Q: The target is the biotin carboxyl carrier protein subunit of acetyl-CoA carboxylase from Peptoniphilaceae, possibly a single domain of it.

Target sequence: MILRAPLPGKILRLCFKSGEEVKKGDVLCILESMKMEISISAPIGGVLQWKVDEGAVVMRGEIITAVNPR

Starting antibody Fv: VH: QVQLVQSGAEVKKPGSSVKVSCKASGYIFSWYYISWVRQAPGQGLEYLGIIAPELGIANYNEKFKGRVTITADKSTSTAYMELSSLRSEDTAVYYCARNDPGVLGSDIAMEVWGQGTMVTVSS VL: DVVMTQSPLSLPVTLGQPASISCRSSQSLVDSSGKTDLYWFQQRPGQSPRRLIYEASNRDSGVPDRFSGSGSGTDFTLKISRVEAEDVGVYYCMQDLELPYTFGQGTKLEIK

Folding the sequences together gives this model.
Amino acid sequence: MILRAPLPGKILRLCFKSGEEVKKGDVLCILESMKMEISISAPIGGVLQWKVDEGAVVMRGEIITAVNPR
Amino acid sequence: QVQLVQSGAEVKKPGSSVKVSCKASGYIFSWYYISWVRQAPGQGLEYLGIIAPELGIANYNEKFKGRVTITADKSTSTAYMELSSLRSEDTAVYYCARNDPGVLGSDIAMEVWGQGTMVTVSS
Amino acid sequence: DVVMTQSPLSLPVTLGQPASISCRSSQSLVDSSGKTDLYWFQQRPGQSPRRLIYEASNRDSGVPDRFSGSGSGTDFTLKISRVEAEDVGVYYCMQDLELPYTFGQGTKLEIK
């Protein structure tokens, strides 16, 4: 499953490393948009694969990660 | 043409609540933020809070400590600000304004303003 | 909270003469991207605020050339090169470096 940035902003923190298993509801990263910190959570459990780095500026709809069920 | 049109003037008694609407048109509502600012008669501008309608997530000025609730309805492109436990010092014009989250670090606050809504709190 | 301090609070000006409004912040407004998070707004009598300047020095579309913004760090200036009758109103600086957004007290510009 591909996750996209819901709003433009800056990736402040990645909470997991690529290859780690995550559960539904885990906070995957923090996006800063209009000075608000927005938590991006896993919609399903699976293995995480980052497509952006910490500190990246992302556009609305830009791919940020994939979560693939086992 | 981008517009923010606010609900009409209100007269309220102390202890009651008021809910001001801000109807957006001329743009994709969920792509932008709505902030709220007030101005007491003869006074300066004061920030109340901001909402991201796409996510329903809001931030509030702590000065108002739970008296302000900001919401948005994507289906009607309308933002709302509710202020509870009204006091006479809450008498003010309440404005909504659109914030552009931009791209590539170009976020820009309060580009377009509503016409304002006078709220009068009196006994 | 970032405190924004304007001076003067009242500014009587003769038509055709320059005007200068100062704004100081309690901390640097330069963000991590190098952008200066300072705005100037104009509020004509009986009207909503109108944005004039963003990022300290960039004029919004439709704002006359006689308006210019300058400064960086904590000290900022709005200048009007030649004051016109329609410039009467109150001018506010604002920061969006951090929440809550905060405004200066306002500067009332009047024609004397």

A: All structures and binding effects here are model predictions, so experiments could show something different.

Q: I number each chain sequentially, with H: and L: for the binder's heavy and light chains and no prefix for the target. Does H:V103->F + H:D107->Y outperform the starting design at binding?

A: No, it is predicted to underperform badly. Originally, these CDR-H3 residues rest against M59 and M34 respectively. The variant cannot be placed reliably on the target. Aromatic bulk or the lost charge may be responsible, but the two substitutions cannot be judged separately.

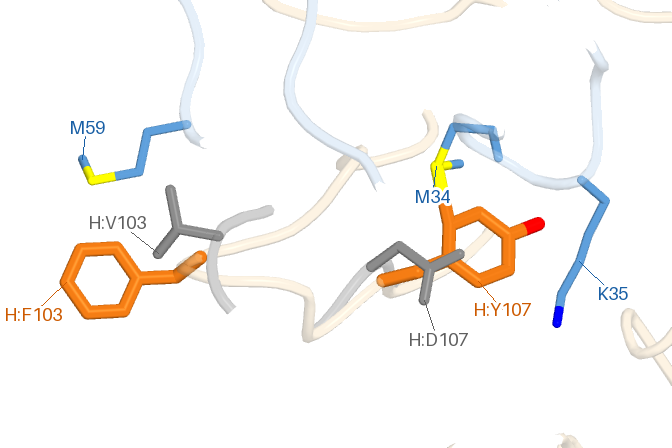
H:V103->F + H:D107->Y is shown with M34, K35 and M59, with old side chains gray, new ones orange and target residues blue. In every panel, a dashed line is a polar contact in that particular model; a bond that most other predictions lack is treated as absent in the text.

Q: Does H:V103->I lose or gain affinity relative to the start?

A: Neither, by prediction. Isoleucine meets M59 as valine does, and H:D107 gains a hydrogen bond to the M34 backbone. The extra carbon seems tolerated without helping, so valine stays.

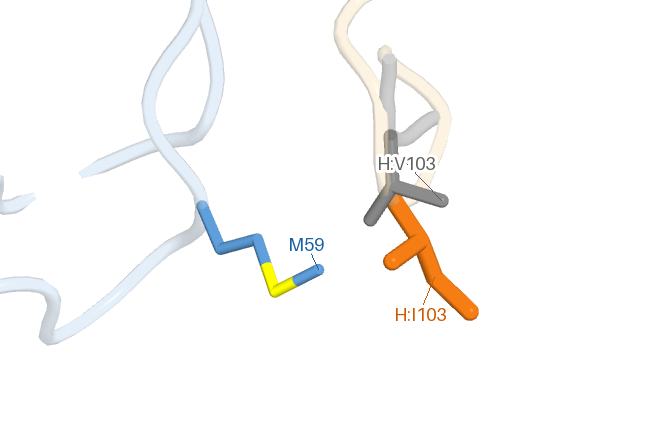
H:V103->I is shown with M59.

Q: Does H:L55->V weaken or strengthen the association?

A: It does neither in the model, and is not kept. The shorter CDR-H2 side chain still covers P6, L7 and I38, apparently enough for this hydrophobic patch. Elsewhere, H:I57 reaches I38 and H:L104 reaches V57, while L:S32 loses its hydrogen bond to K10.

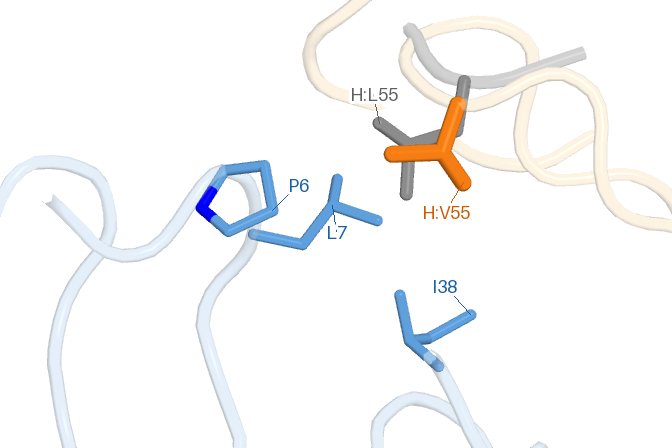
H:L55->V is shown with P6, L7 and I38.

Q: Does H:G102->L strengthen or weaken the complex?

A: It greatly weakens the predicted complex. This CDR-H3 glycine only grazes P8, and with leucine no dependable binding arrangement emerges. The loop may need glycine's flexibility or lack room for a side chain.

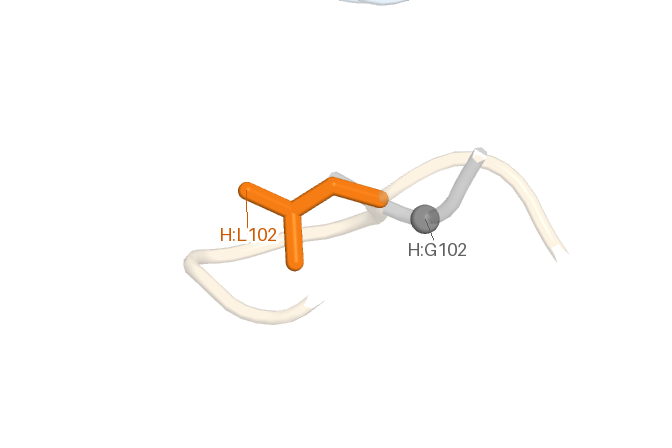
H:G102->L is shown overlaid on the earlier design's pose.

Q: Should H:I57->K bind worse than the starting design?

A: No, it is expected to bind better, and becomes the best design so far. In CDR-H2, isoleucine contacts M36, whereas lysine lies against both M36 and I38. No salt bridge appears, so the benefit may come from the reach of lysine's long hydrocarbon stem.

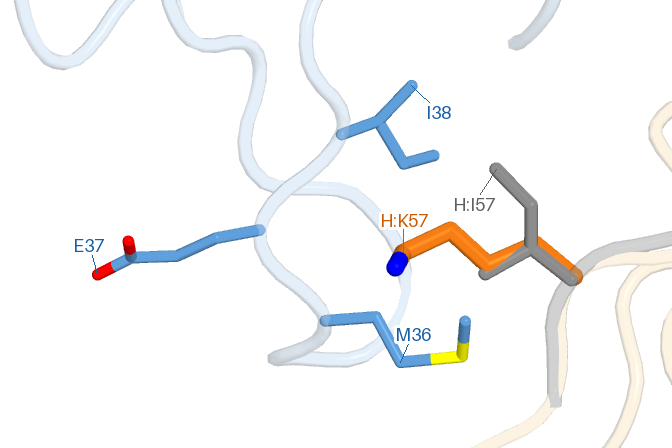
H:I57->K is shown with M36, E37 and I38.

Q: Does adding L:S33->M outperform the best design so far?

A: Yes, it outperforms in predicted binding and is carried forward. The CDR-L1 serine has no consistent partner on the target, while methionine reaches V57. A longer, nonpolar side chain plausibly extends the hydrophobic interface.

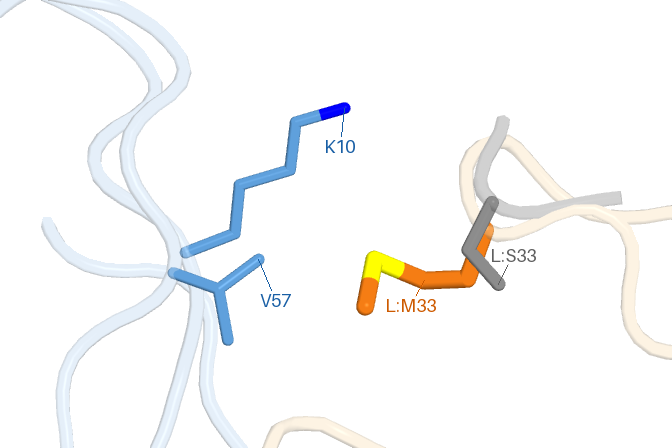
L:S33->M is shown with K10 and V57.

Q: Does H:P101->M lose or gain affinity?

A: It loses a great deal of predicted affinity. Proline sits against P8 and M34, and the methionine variant has no trustworthy placement. The ring probably both fits this surface and holds CDR-H3 in shape, which a flexible chain would do poorly.

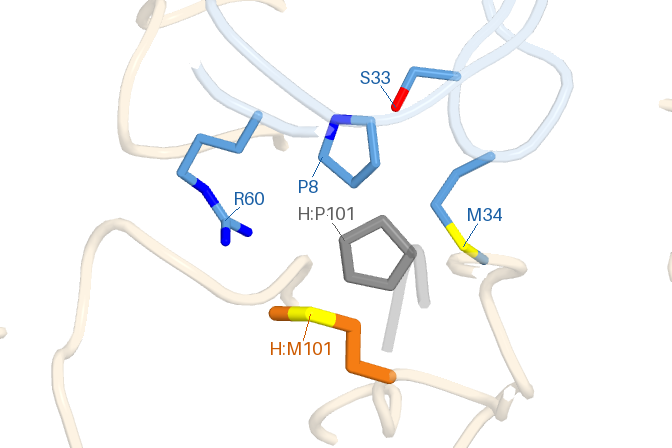
H:P101->M is overlaid on the earlier design's pose, with P8, S33, M34 and R60.

Q: Does H:Y33->F weaken or strengthen the association?

A: It strengthens the modelled association and is kept. Both rings at this CDR-H1 position contact L7, S33, M34 and M36. Removing the hydroxyl sacrifices hydrogen bonding to the target's S33, and H:I50 and H:N59 lose touch with M36. These losses do not explain the gain. Perhaps burying the hydroxyl costs more than its hydrogen bonds repay.

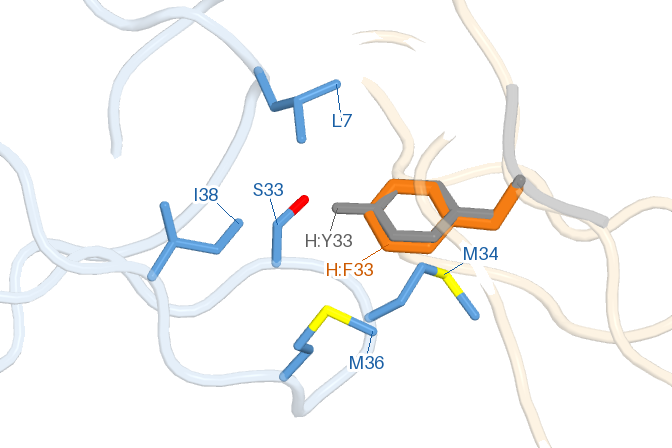
H:Y33->F is shown with L7, S33, M34, M36 and I38.

Q: Does H:W31->D strengthen or weaken the complex?

A: It weakens the computed complex. Like tryptophan, aspartate in this CDR-H1 position touches R60 and makes a backbone hydrogen bond to it, and it even adds a salt bridge. A broad aromatic face may suit arginine better than a small charge that water competes for.

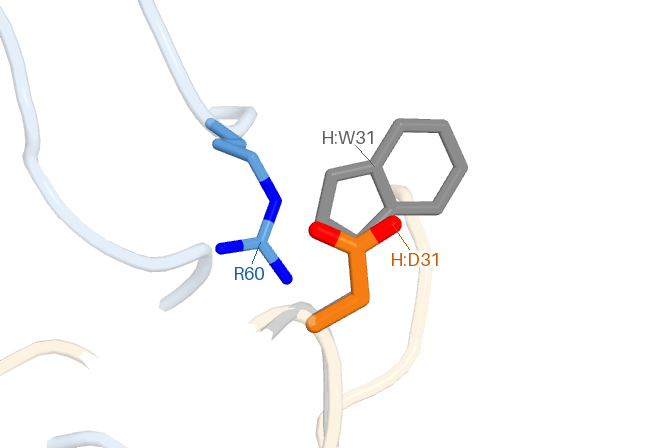
H:W31->D is shown with R60.

Q: Should H:D107->S bind worse than the best design so far?

A: Yes, it is predicted to bind far worse. In the current design, this CDR-H3 aspartate lies against M34 and forms a salt bridge with K35, whereas serine merely brushes M34. Other contacts shift too: H:K57 leaves I38 and L:S32 leaves K10, while backbone hydrogen bonds form to M34 and K35. Aspartate may both complement K35 and help organize the loop.

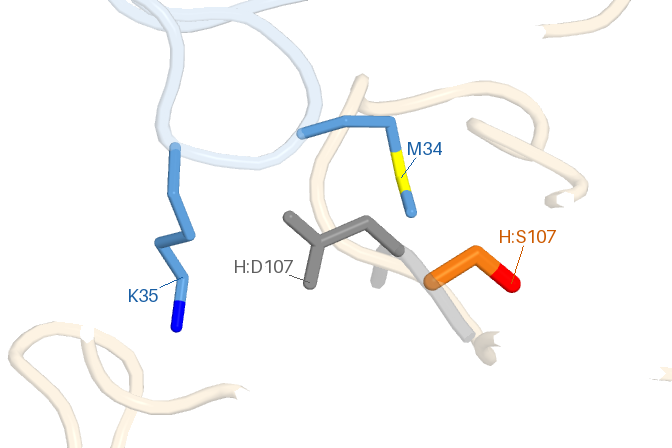
H:D107->S is shown with M34 and K35.

Q: Does L:S32->K lose or gain affinity?

A: The prediction shows neither gain nor loss, so serine stays. Its hydrogen bond from CDR-L1 to K10 gives way to glancing contact with K10 and L12, suggesting that the bond contributes little.

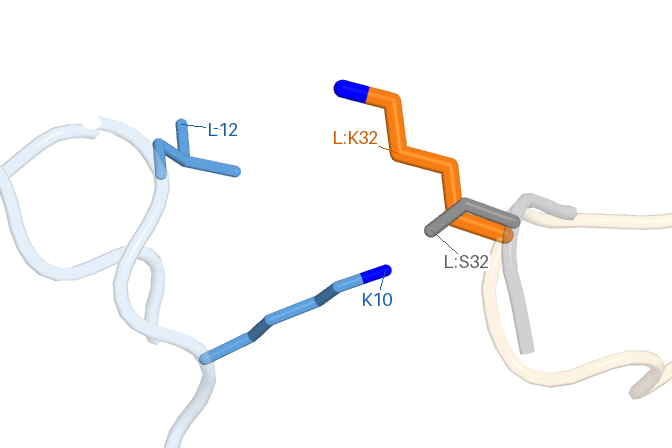
L:S32->K is shown with K10 and L12.

Q: Does L:D96->W weaken or strengthen the association?

A: It is computed to do neither, and is set aside. The CDR-L3 aspartate makes a backbone hydrogen bond to K35. Tryptophan instead leans on M34 and K35, and H:D107 loses its salt bridge. The new packing may offset the lost polar contacts.

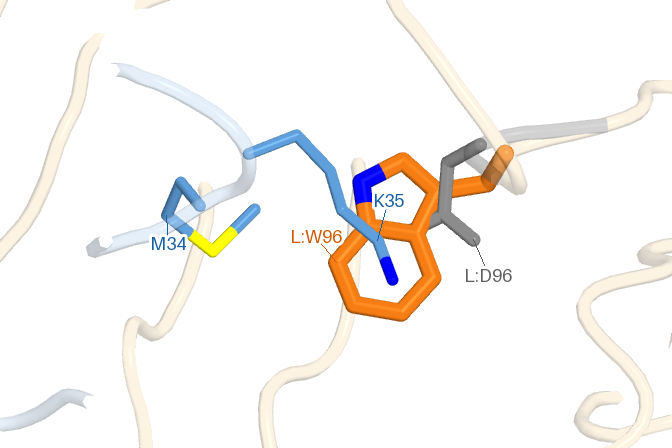
L:D96->W is shown with M34 and K35.

Q: Does H:D107->M strengthen or weaken the complex?

A: It weakens the modelled complex severely. Methionine preserves the packing against M34 but cannot form the salt bridge with K35. Together with the serine trial, this suggests that aspartate's charge matters. Yet L:D96->W loses the same bridge without penalty, so the bridge may be only part of the reason.

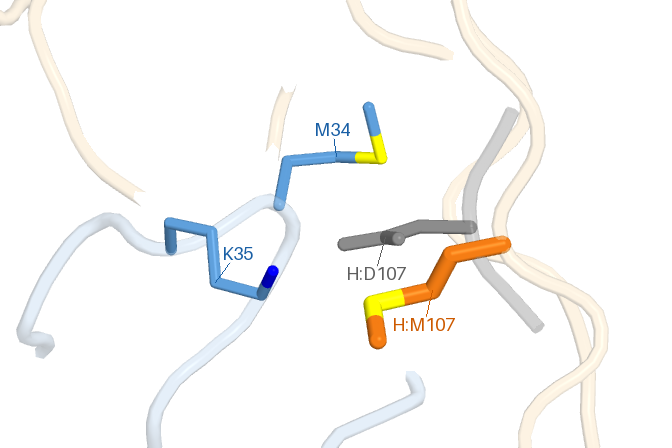
H:D107->M is shown with M34 and K35.

Q: Should H:V103->G bind worse than the best design so far?

A: No, its expected binding is about the same, and valine is retained. In this design valine only skims P8, V58 and M59, and glycine still skims P8 and M59. This side chain seems to carry little of the interface.

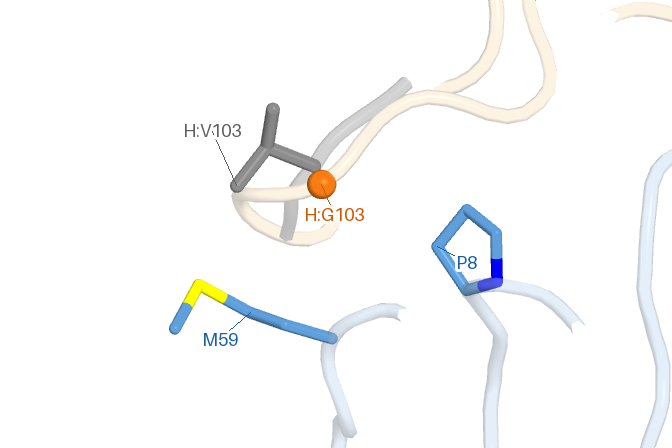
H:V103->G is shown with P8 and M59.

Q: Does H:N99->G + H:I108->Y outperform the best design so far?

A: Yes, it is predicted to bind better, and both CDR-H3 substitutions are kept. Asparagine's packing against M34 dwindles to a faint touch with glycine, while tyrosine, like isoleucine, hardly meets M34. H:L55 also loses contact with L7. The contacts do not explain the improvement, and neither substitution can be credited alone.

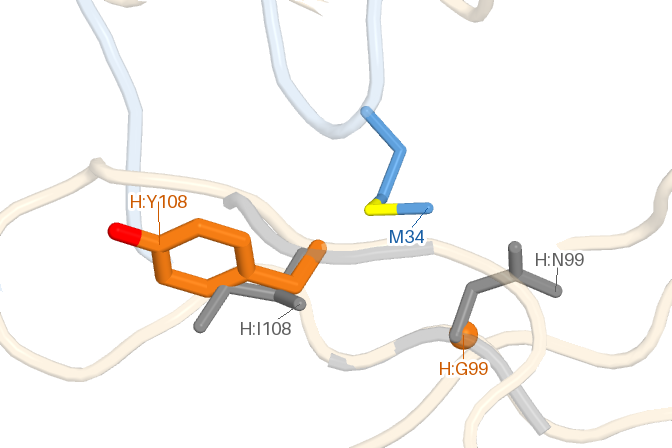
H:N99->G + H:I108->Y is shown with M34.

Q: Which design is best overall?

A: The one carrying H:Y33->F + H:I57->K + H:N99->G + H:I108->Y + L:S33->M. It is predicted to bind far better than the start, with a confidently modelled interface.

Final sequence: VH: QVQLVQSGAEVKKPGSSVKVSCKASGYIFSWYFISWVRQAPGQGLEYLGIIAPELGKANYNEKFKGRVTITADKSTSTAYMELSSLRSEDTAVYYCARGDPGVLGSDYAMEVWGQGTMVTVSS VL: DVVMTQSPLSLPVTLGQPASISCRSSQSLVDSMGKTDLYWFQQRPGQSPRRLIYEASNRDSGVPDRFSGSGSGTDFTLKISRVEAEDVGVYYCMQDLELPYTFGQGTKLEIK

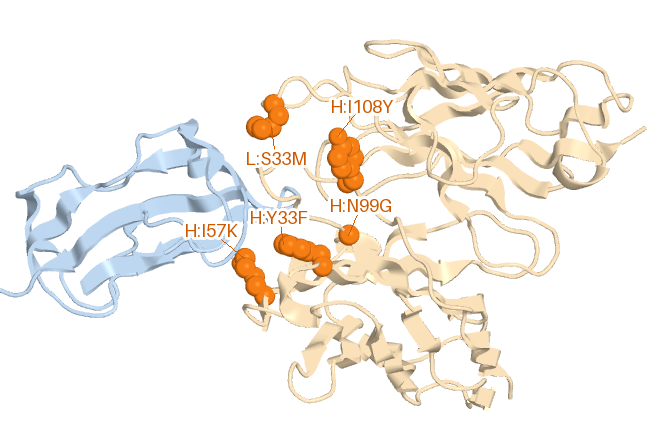
The whole final complex is shown with the target pale blue, the binder pale orange and the side chains that differ from the start as orange spheres.

Q: What does this target want from a binder?

A: The predictions favor nonpolar packing around M34 and M36, with acidic partners for K35 between them. Packing comes from the plain aromatic ring of H:F33, the rigid H:P101, and aliphatic H:I50 and L:L99. K35 forms salt bridges with H:D107, L:D31 and L:D37, and a hydrogen bond with the L:D96 backbone.

Around that center, they favor long side chains, with H:K57 along M36 and I38 and L:M33 on V57, plus aromatic H:W31 against R60. Leucine or valine serves at H:55 beside P6 and I38, and H:L104 covers M59. H:G99 and H:Y108 are supported only as a pair.

They argue against replacing H:P101 or H:D107, adding bulk at H:G102, or trading H:W31 for aspartate. The single substitutions tried at H:V103, L:S32 and L:D96 make little predicted difference.